# Recognizing a helix-and-loop surface on WhiB

How does an antibody grip a surface where many side chains are small? This site on the transcriptional regulator WhiB mixes glycine, alanine and valine with charged residues and a tyrosine, spread over helices and loops. A binder must fit shallow nonpolar patches while satisfying the polar groups it covers.

Target sequence: MFTEELRVRDPWKQYANCLGVDPDLFFPERGASTKEAKRVCGACVVRSECLEYALANGEKFGIWGGMSERERRRVRRERAEARREASESATA

Starting antibody Fv: VH: QVQLVQSGAEVQKPGASVKVSCKASGYTSTSYLINWVRQATGQGLEWMGWMRLDEDITGYAQKFQGRVTLTRNTSISTAYMELTSLRSEDTAVYYCATPHLSNPESGGAFGYWGQGTLVTVSS VL: DIQLTQSPSSLSASVGDSVTITCRASQGINKYLAWYQQRPGKVPEVLIYATSNLQSGVPSRFSGSGSGTDFTLTISSLQPEDVATYYCQKNHGASFTFGQGTRLEIK

Backbone model:
Amino acid sequence: MFTEELRVRDPWKQYANCLGVDPDLFFPERGASTKEAKRVCGACVVRSECLEYALANGEKFGIWGGMSERERRRVRRERAEARREASESATA
Amino acid sequence: QVQLVQSGAEVQKPGASVKVSCKASGYTSTSYLINWVRQATGQGLEWMGWMRLDEDITGYAQKFQGRVTLTRNTSISTAYMELTSLRSEDTAVYYCATPHLSNPESGGAFGYWGQGTLVTVSS
Amino acid sequence: DIQLTQSPSSLSASVGDSVTITCRASQGINKYLAWYQQRPGKVPEVLIYATSNLQSGVPSRFSGSGSGTDFTLTISSLQPEDVATYYCQKNHGASFTFGQGTRLEIK
Repeated sequence: MFTEELRVRDPWKQYANCLGVDPDLFFPERGASTKEAKRVCGACVVRSECLEYALANGEKFGIWGGMSERERRRVRRERAEARREASESATA
Repeated sequence: QVQLVQSGAEVQKPGASVKVSCKASGYTSTSYLINWVRQATGQGLEWMGWMRLDEDITGYAQKFQGRVTLTRNTSISTAYMELTSLRSEDTAVYYCATPHLSNPESGGAFGYWGQGTLVTVSS
Repeated sequence: DIQLTQSPSSLSASVGDSVTITCRASQGINKYLAWYQQRPGKVPEVLIYATSNLQSGVPSRFSGSGSGTDFTLTISSLQPEDVATYYCQKNHGASFTFGQGTRLEIK
């Protein structure tokens, strides 16, 4: 859940579709379904901002921007590889 | 400028299916949230469900669960709504609509609407 | 899915009048309610979002209030162009339900 102080720093947070939903839905126990959490995130107009926030801050747990921690680790890995390849091409 | 352009009017018999398309243009992001809403003549708006153009994930209204299927073709920025086992009460104008993506302050309110597609189910 | 019930279903009023339309949710929806205007033959347009915030370009004679389960749209100083059907909508969480609509006529 986001507060008014977070609203000033990250104004997108006040528009998140998960506000008012039980926060435990987004921190499922191991083996529990993530389907409902992903549906709430799927209908969120600021889903991209939420995901980028979680990636930038290294959030380890929970569903952020519709992605589990494993999915976010994969995204980080893929982006790091793409940056490396683009940098090598530009210096050539 | 976001534009939503829908396929043309359809006439179907009871028991058949219909598939309406909604092409999004004027926006380069693949993060579209497309909602489907119908309106029978002289009646109110009924929300049917949503699908994202950037991911194969959907949500459906309880009333339409099991009869509606939302799909997409990302290469042409098009969402599809298919309604099966048609009945005469399914006669309506079907709209696609999306939140105002440049103004998230609207809290997901539908700022852009397609022109509507009339589907007529007659025996 | 949450149900939204509008009152009245229709109303008739004169230019210059003030009218009130209500929307009741079957469960609390906090402030996540929008109001739409649908003029005859047109697609719906947003008037108000998050209960009380006026959409850009909408005349100030439109206002919204409420919270939880009970919400109100007020149109002050009615104009001829306000002939339309008005809908409330819950637009947060898992479902985006509309009210059944309120038809406004100018007599």

Numbering is sequential along each chain. Antibody residues are labelled VH or VL, and unlabelled residues belong to WhiB. All structures and binding changes here are computed predictions, not measurements.

Initially, VH W50 lies against R39, G42 and A43. VH R52 hydrogen-bonds to the backbone of G42 and C44, while VH D54 and VH E55 form salt bridges with R47. VL H92 bonds to the backbone of A16 and N17.

## VL F96→W

This mutant is expected to be a stronger binder than the starting design and becomes the baseline. In CDR-L3, the old and new rings both rest on A43. Nearby, VL A94 gains contact with R39, while VL H92 loses its bonds to A16 and N17. The broader indole may cover the small alanine more fully and reseat the loop.

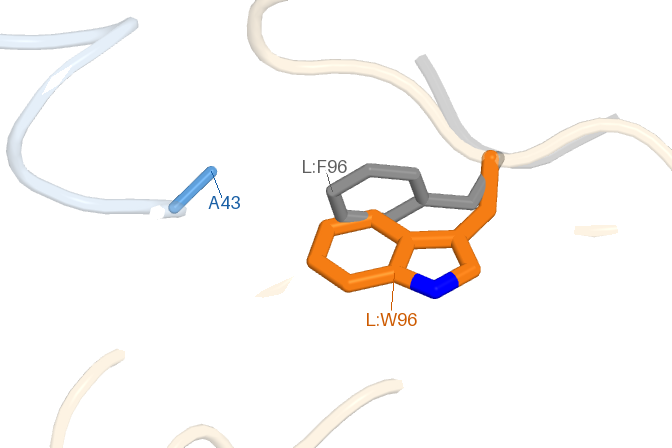
VL F96→W beside A43, with the old side chain gray, the new one orange and the target blue. In every panel, a dashed line is a polar contact in that particular model; only those that persist from model to model count as bonds in the text.

## VH I57→F / VL H92→F

These mutations are expected to hurt, so the baseline stands. VH I57 in CDR-H2 lies against K38, and VL H92 in CDR-L3 now only grazes G20. Neither phenylalanine can be placed reliably, so contacts cannot explain the decline.

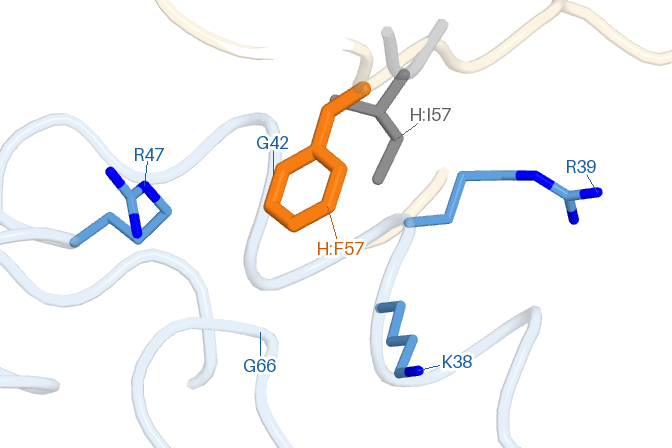
VH I57→F with target residues K38, R39, G42 and R47.

## VL N91→T / VL H92→F

Weaker binding is predicted, and this CDR-L3 pair is dropped. VL residue 91 skims N17 with either side chain. VL F92 settles against G20 and VL G93 gains a backbone hydrogen bond with N17, but VL A94 leaves R39. That loss may outweigh the gains.

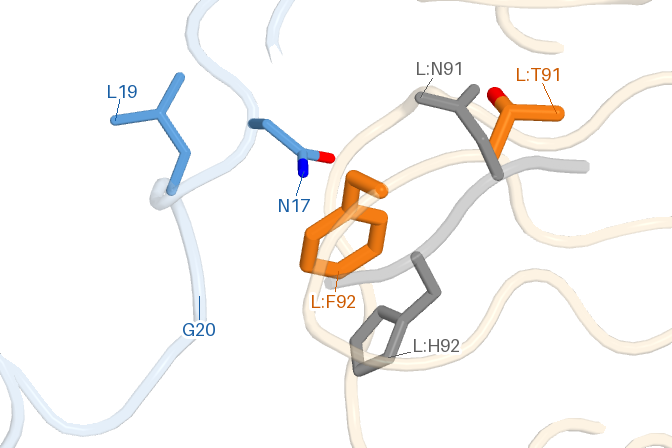
VL N91→T / VL H92→F near N17, L19 and G20.

## VL Y32→S / VL T51→I

The pair is expected to help, and both mutations join the baseline. In CDR-L1, VL Y32 lies against Y15, which the serine scarcely reaches. VL N30 now hydrogen-bonds to the A16 backbone, and VL K31 meets Q14 through packing and a backbone-to-backbone bond, although VH P104 loses Y15 and V46.

Removing the bulky ring plausibly lets CDR-L1 approach the target's main chain. VL residue 51 in CDR-L2 has no lasting target contact in either form, but an indirect contribution cannot be excluded.

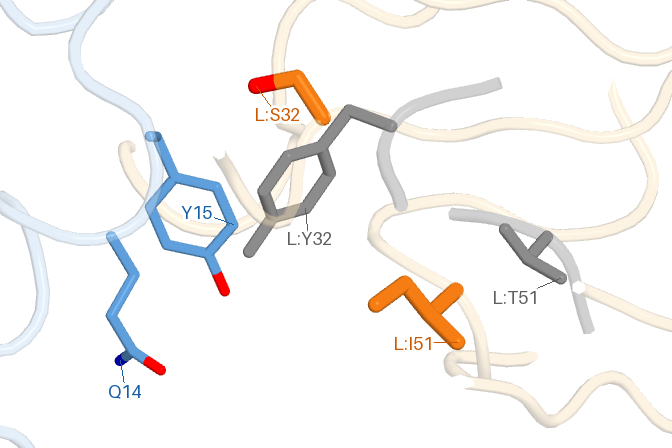
VL Y32→S / VL T51→I with Q14 and Y15.

## VL N91→T / VL H92→F in the VL S32 background

Here the mutant is expected to be a much weaker binder and is set aside. In this baseline, VL H92 hydrogen-bonds to the L19 backbone. Phenylalanine contacts N17 and L19, but its ring cannot supply that bond, and VL residue 91 remains marginal at N17. Backbone bonds from VL K31 to Q14 and VL G93 to N17 disappear, as does the contact of VL A94 with R39, suggesting a disturbance across both loops.

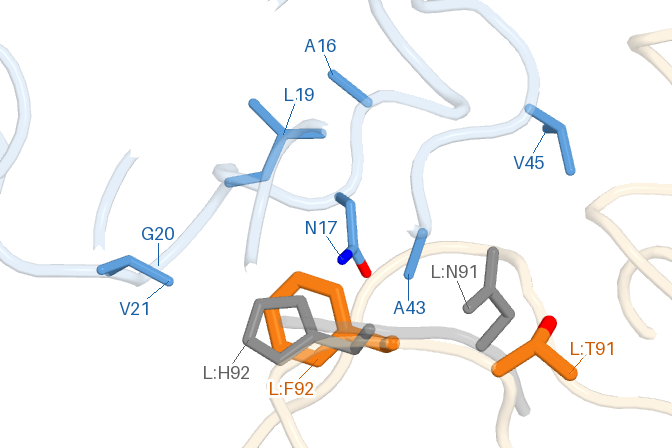
VL N91→T / VL H92→F with A16, N17, L19, G20 and V21.

## VH I57→F / VL H92→F in the VL S32 background

A large loss of binding is predicted, leaving the baseline unchanged. VH I57 lightly brushes K38, R39 and G42, and its replacement brushes only K38. VL F92 again trades the L19 backbone bond for packing against N17 and L19. VL N30 gains a hold on Q14, but VH R52 loses its packing with R47 and VL A94 leaves R39 and V40. Either mutation could contribute.

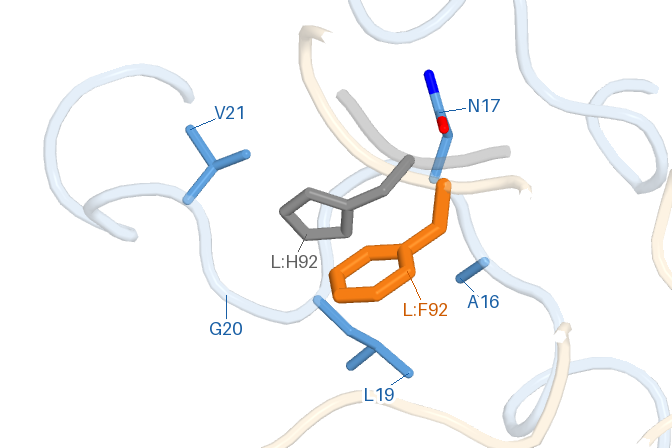
VL H92→F among A16, N17, L19, G20 and V21.

## VL I29→S / VL H92→F

This combination is expected to bind more strongly and becomes the baseline. VL I29 in CDR-L1 covers L19 and G20, whereas serine hardly reaches L19. VL F92 gives up the histidine's bond to L19 and lies over G20 and V21. VL N30 adds a bond to the Y15 backbone and packing against A16.

The smaller serine may vacate space for the ring, which would explain why mutants pairing VL F92 with VL I29 fare poorly. Neither mutation is tested alone, so the gain belongs to the pair.

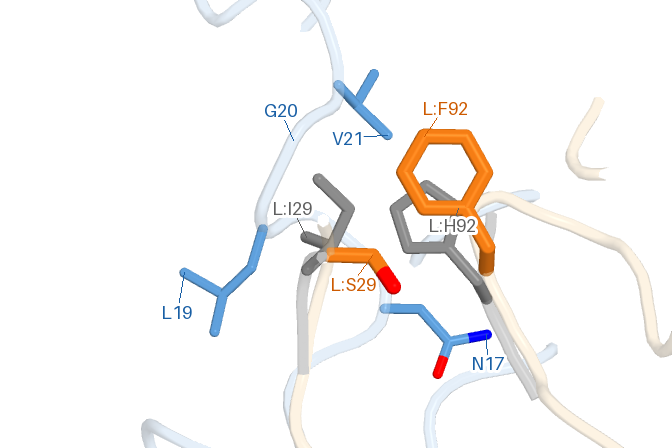
VL I29→S / VL H92→F beside N17, L19, G20 and V21.

## VH T28→S / VL N91→T

Binding is expected to stay about the same, and neither mutation is kept. VH residue 28 in CDR-H1 makes no persistent contact before or after. VL N91 now hydrogen-bonds to N17, which threonine only grazes. That bond appears dispensable, hinting that VL T91 is not the main liability in the earlier pairs.

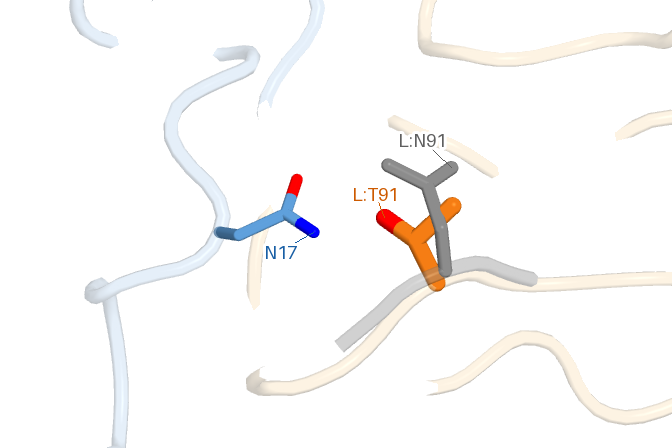
VL N91→T next to N17.

## VL N30→T / VL F92→T

This mutant is expected to be a weaker binder, so the baseline holds. VL N30 bonds to the backbone of Y15 and A16 and nestles against them and L19; threonine retains only the L19 contact. VL T92 exchanges the ring's coverage of G20 and V21 for a bond to the L19 backbone. The short, branched side chains probably replace too little of what is lost.

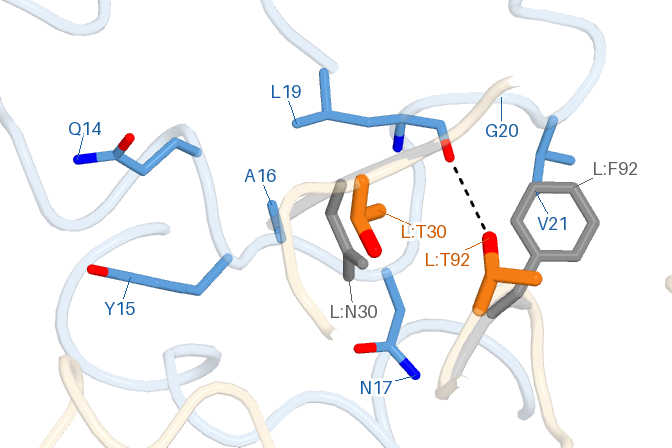
VL N30→T / VL F92→T with Y15, A16, L19, G20 and V21.

## VH D54→N / VH P99→M

Little change in binding is predicted, and the pair is not adopted. Neutralizing VH D54 in CDR-H2 removes its salt bridge to R47, while methionine in CDR-H3 contacts V45 as proline does. VL N30 gains a bond to N17, but packing is lost between VH R52 and G42, VH L101 and V45, and VL A50 and Y15. The remaining VH E55 may be enough to pair with R47.

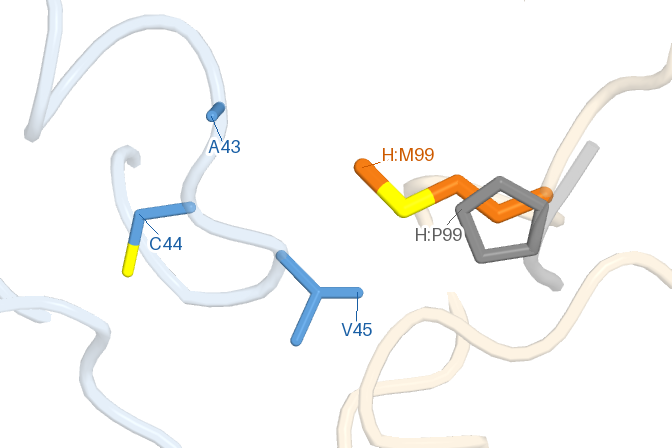
VH P99→M near A43, C44 and V45.

## VH R52→W / VL N91→I

These mutations are expected to hurt greatly and are discarded. In CDR-H2, tryptophan keeps the arginine's bond to G42 and contact with R47, but loses the C44 backbone bond. VL I91 forfeits the bond to N17. Contacts of VH L33 with A43 and VH W50 with R39 also vanish, along with the VH D54 salt bridge.

Although arginine sits near the like charge of R47, its flexible reach may suit this backbone better than a rigid indole. The isoleucine's share of the damage is unresolved.

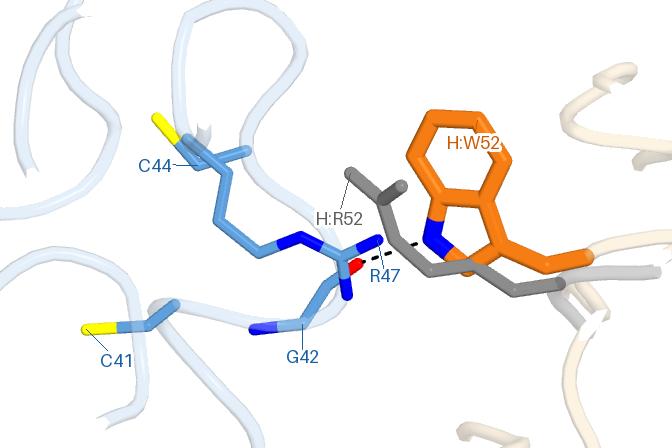
VH R52→W with C41, G42, C44 and R47.

## VH T58→A / VH G111→I

The mutant is expected to bind much like the baseline, which stays in place. In CDR-H2, the backbone bond from VH T58 to R39 gives way to a glancing contact. VH residue 111 in CDR-H3 has no regular target partner in either form. VL N30 loses its Y15 bond and A16 packing without evident cost.

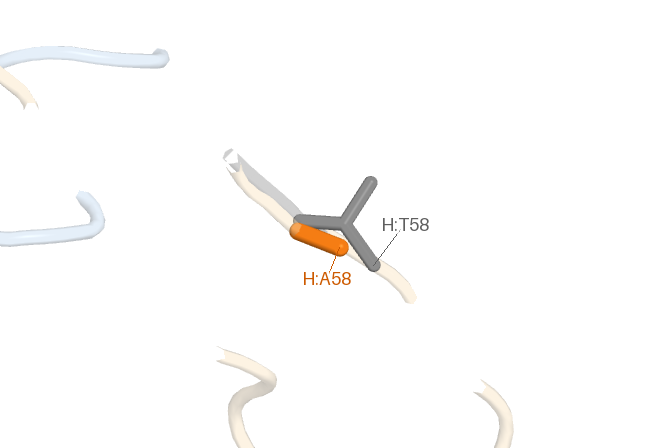
VH T58→A, with no target residue close enough to draw.

## VH G111→I

Alone, this mutation is predicted to be roughly neutral and is not retained. Neither glycine nor isoleucine steadily engages WhiB, so the added bulk is probably accommodated outside the interface.

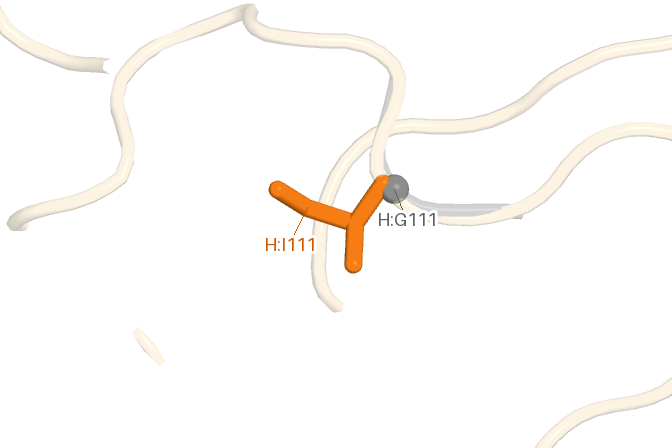
VH G111→I, with no target residue near enough to show.

## VH T58→A

No appreciable change in binding is expected, and the baseline keeps threonine. Alanine here preserves the hydrogen bond to R39, consistent with an interaction made by the antibody's main chain.

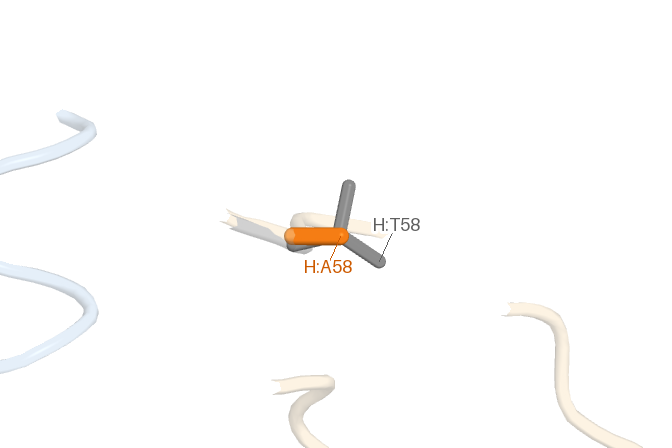
VH T58→A, without target residues in drawing range.

## VH S31→D

This mutation is expected to neither help nor hurt and is left out. The CDR-H1 position has no stable contact as serine or aspartate, so the new charge apparently finds no partner. VH R52 loses its packing against G42 and VL N30 its bond to Y15, with little apparent effect.

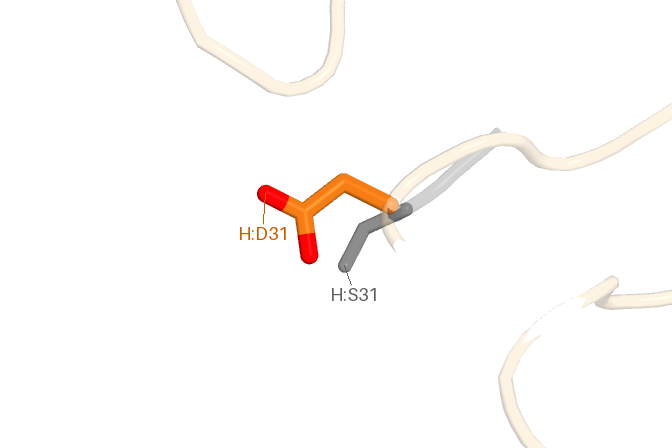
VH S31→D, with no target residue close enough to appear.

## What WhiB asks of a binder

The best design carries VL I29→S / VL Y32→S / VL T51→I / VL H92→F / VL F96→W. It is expected to be a much stronger binder than the start, although its modelled interface is only moderately confident.

Final sequence: VH: QVQLVQSGAEVQKPGASVKVSCKASGYTSTSYLINWVRQATGQGLEWMGWMRLDEDITGYAQKFQGRVTLTRNTSISTAYMELTSLRSEDTAVYYCATPHLSNPESGGAFGYWGQGTLVTVSS VL: DIQLTQSPSSLSASVGDSVTITCRASQGSNKSLAWYQQRPGKVPEVLIYAISNLQSGVPSRFSGSGSGTDFTLTISSLQPEDVATYYCQKNFGASWTFGQGTRLEIK

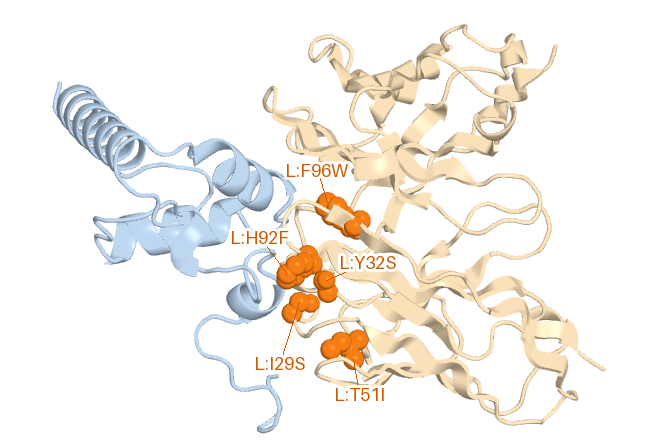
The final complex, with WhiB pale blue, the antibody pale orange and side chains that differ from the start as orange spheres.

Around R39 to R47, the predictions favor broad rings over small residues, with VL W96 and the unmutated VH W50 both covering A43. They favor keeping VH R52 as a flexible donor to the backbone of G42 and C44. Acidic residues face R47, though VH D54 appears replaceable, and either proline or methionine at VH 99 serves against V45.

Along Q14 to V21, the predictions favor small side chains at VL 29 and VL 32, an amide at VL 30 to reach the backbone, and phenylalanine at VL 92 over G20 and V21. These preferences all come from paired mutations. The combinations to avoid are VL F92 with the bulky VL I29, threonines at both VL 30 and VL 92, and VH W52 with VL I91. The mutations tried at VH 28, 31, 58 and 111 offer no predicted gain.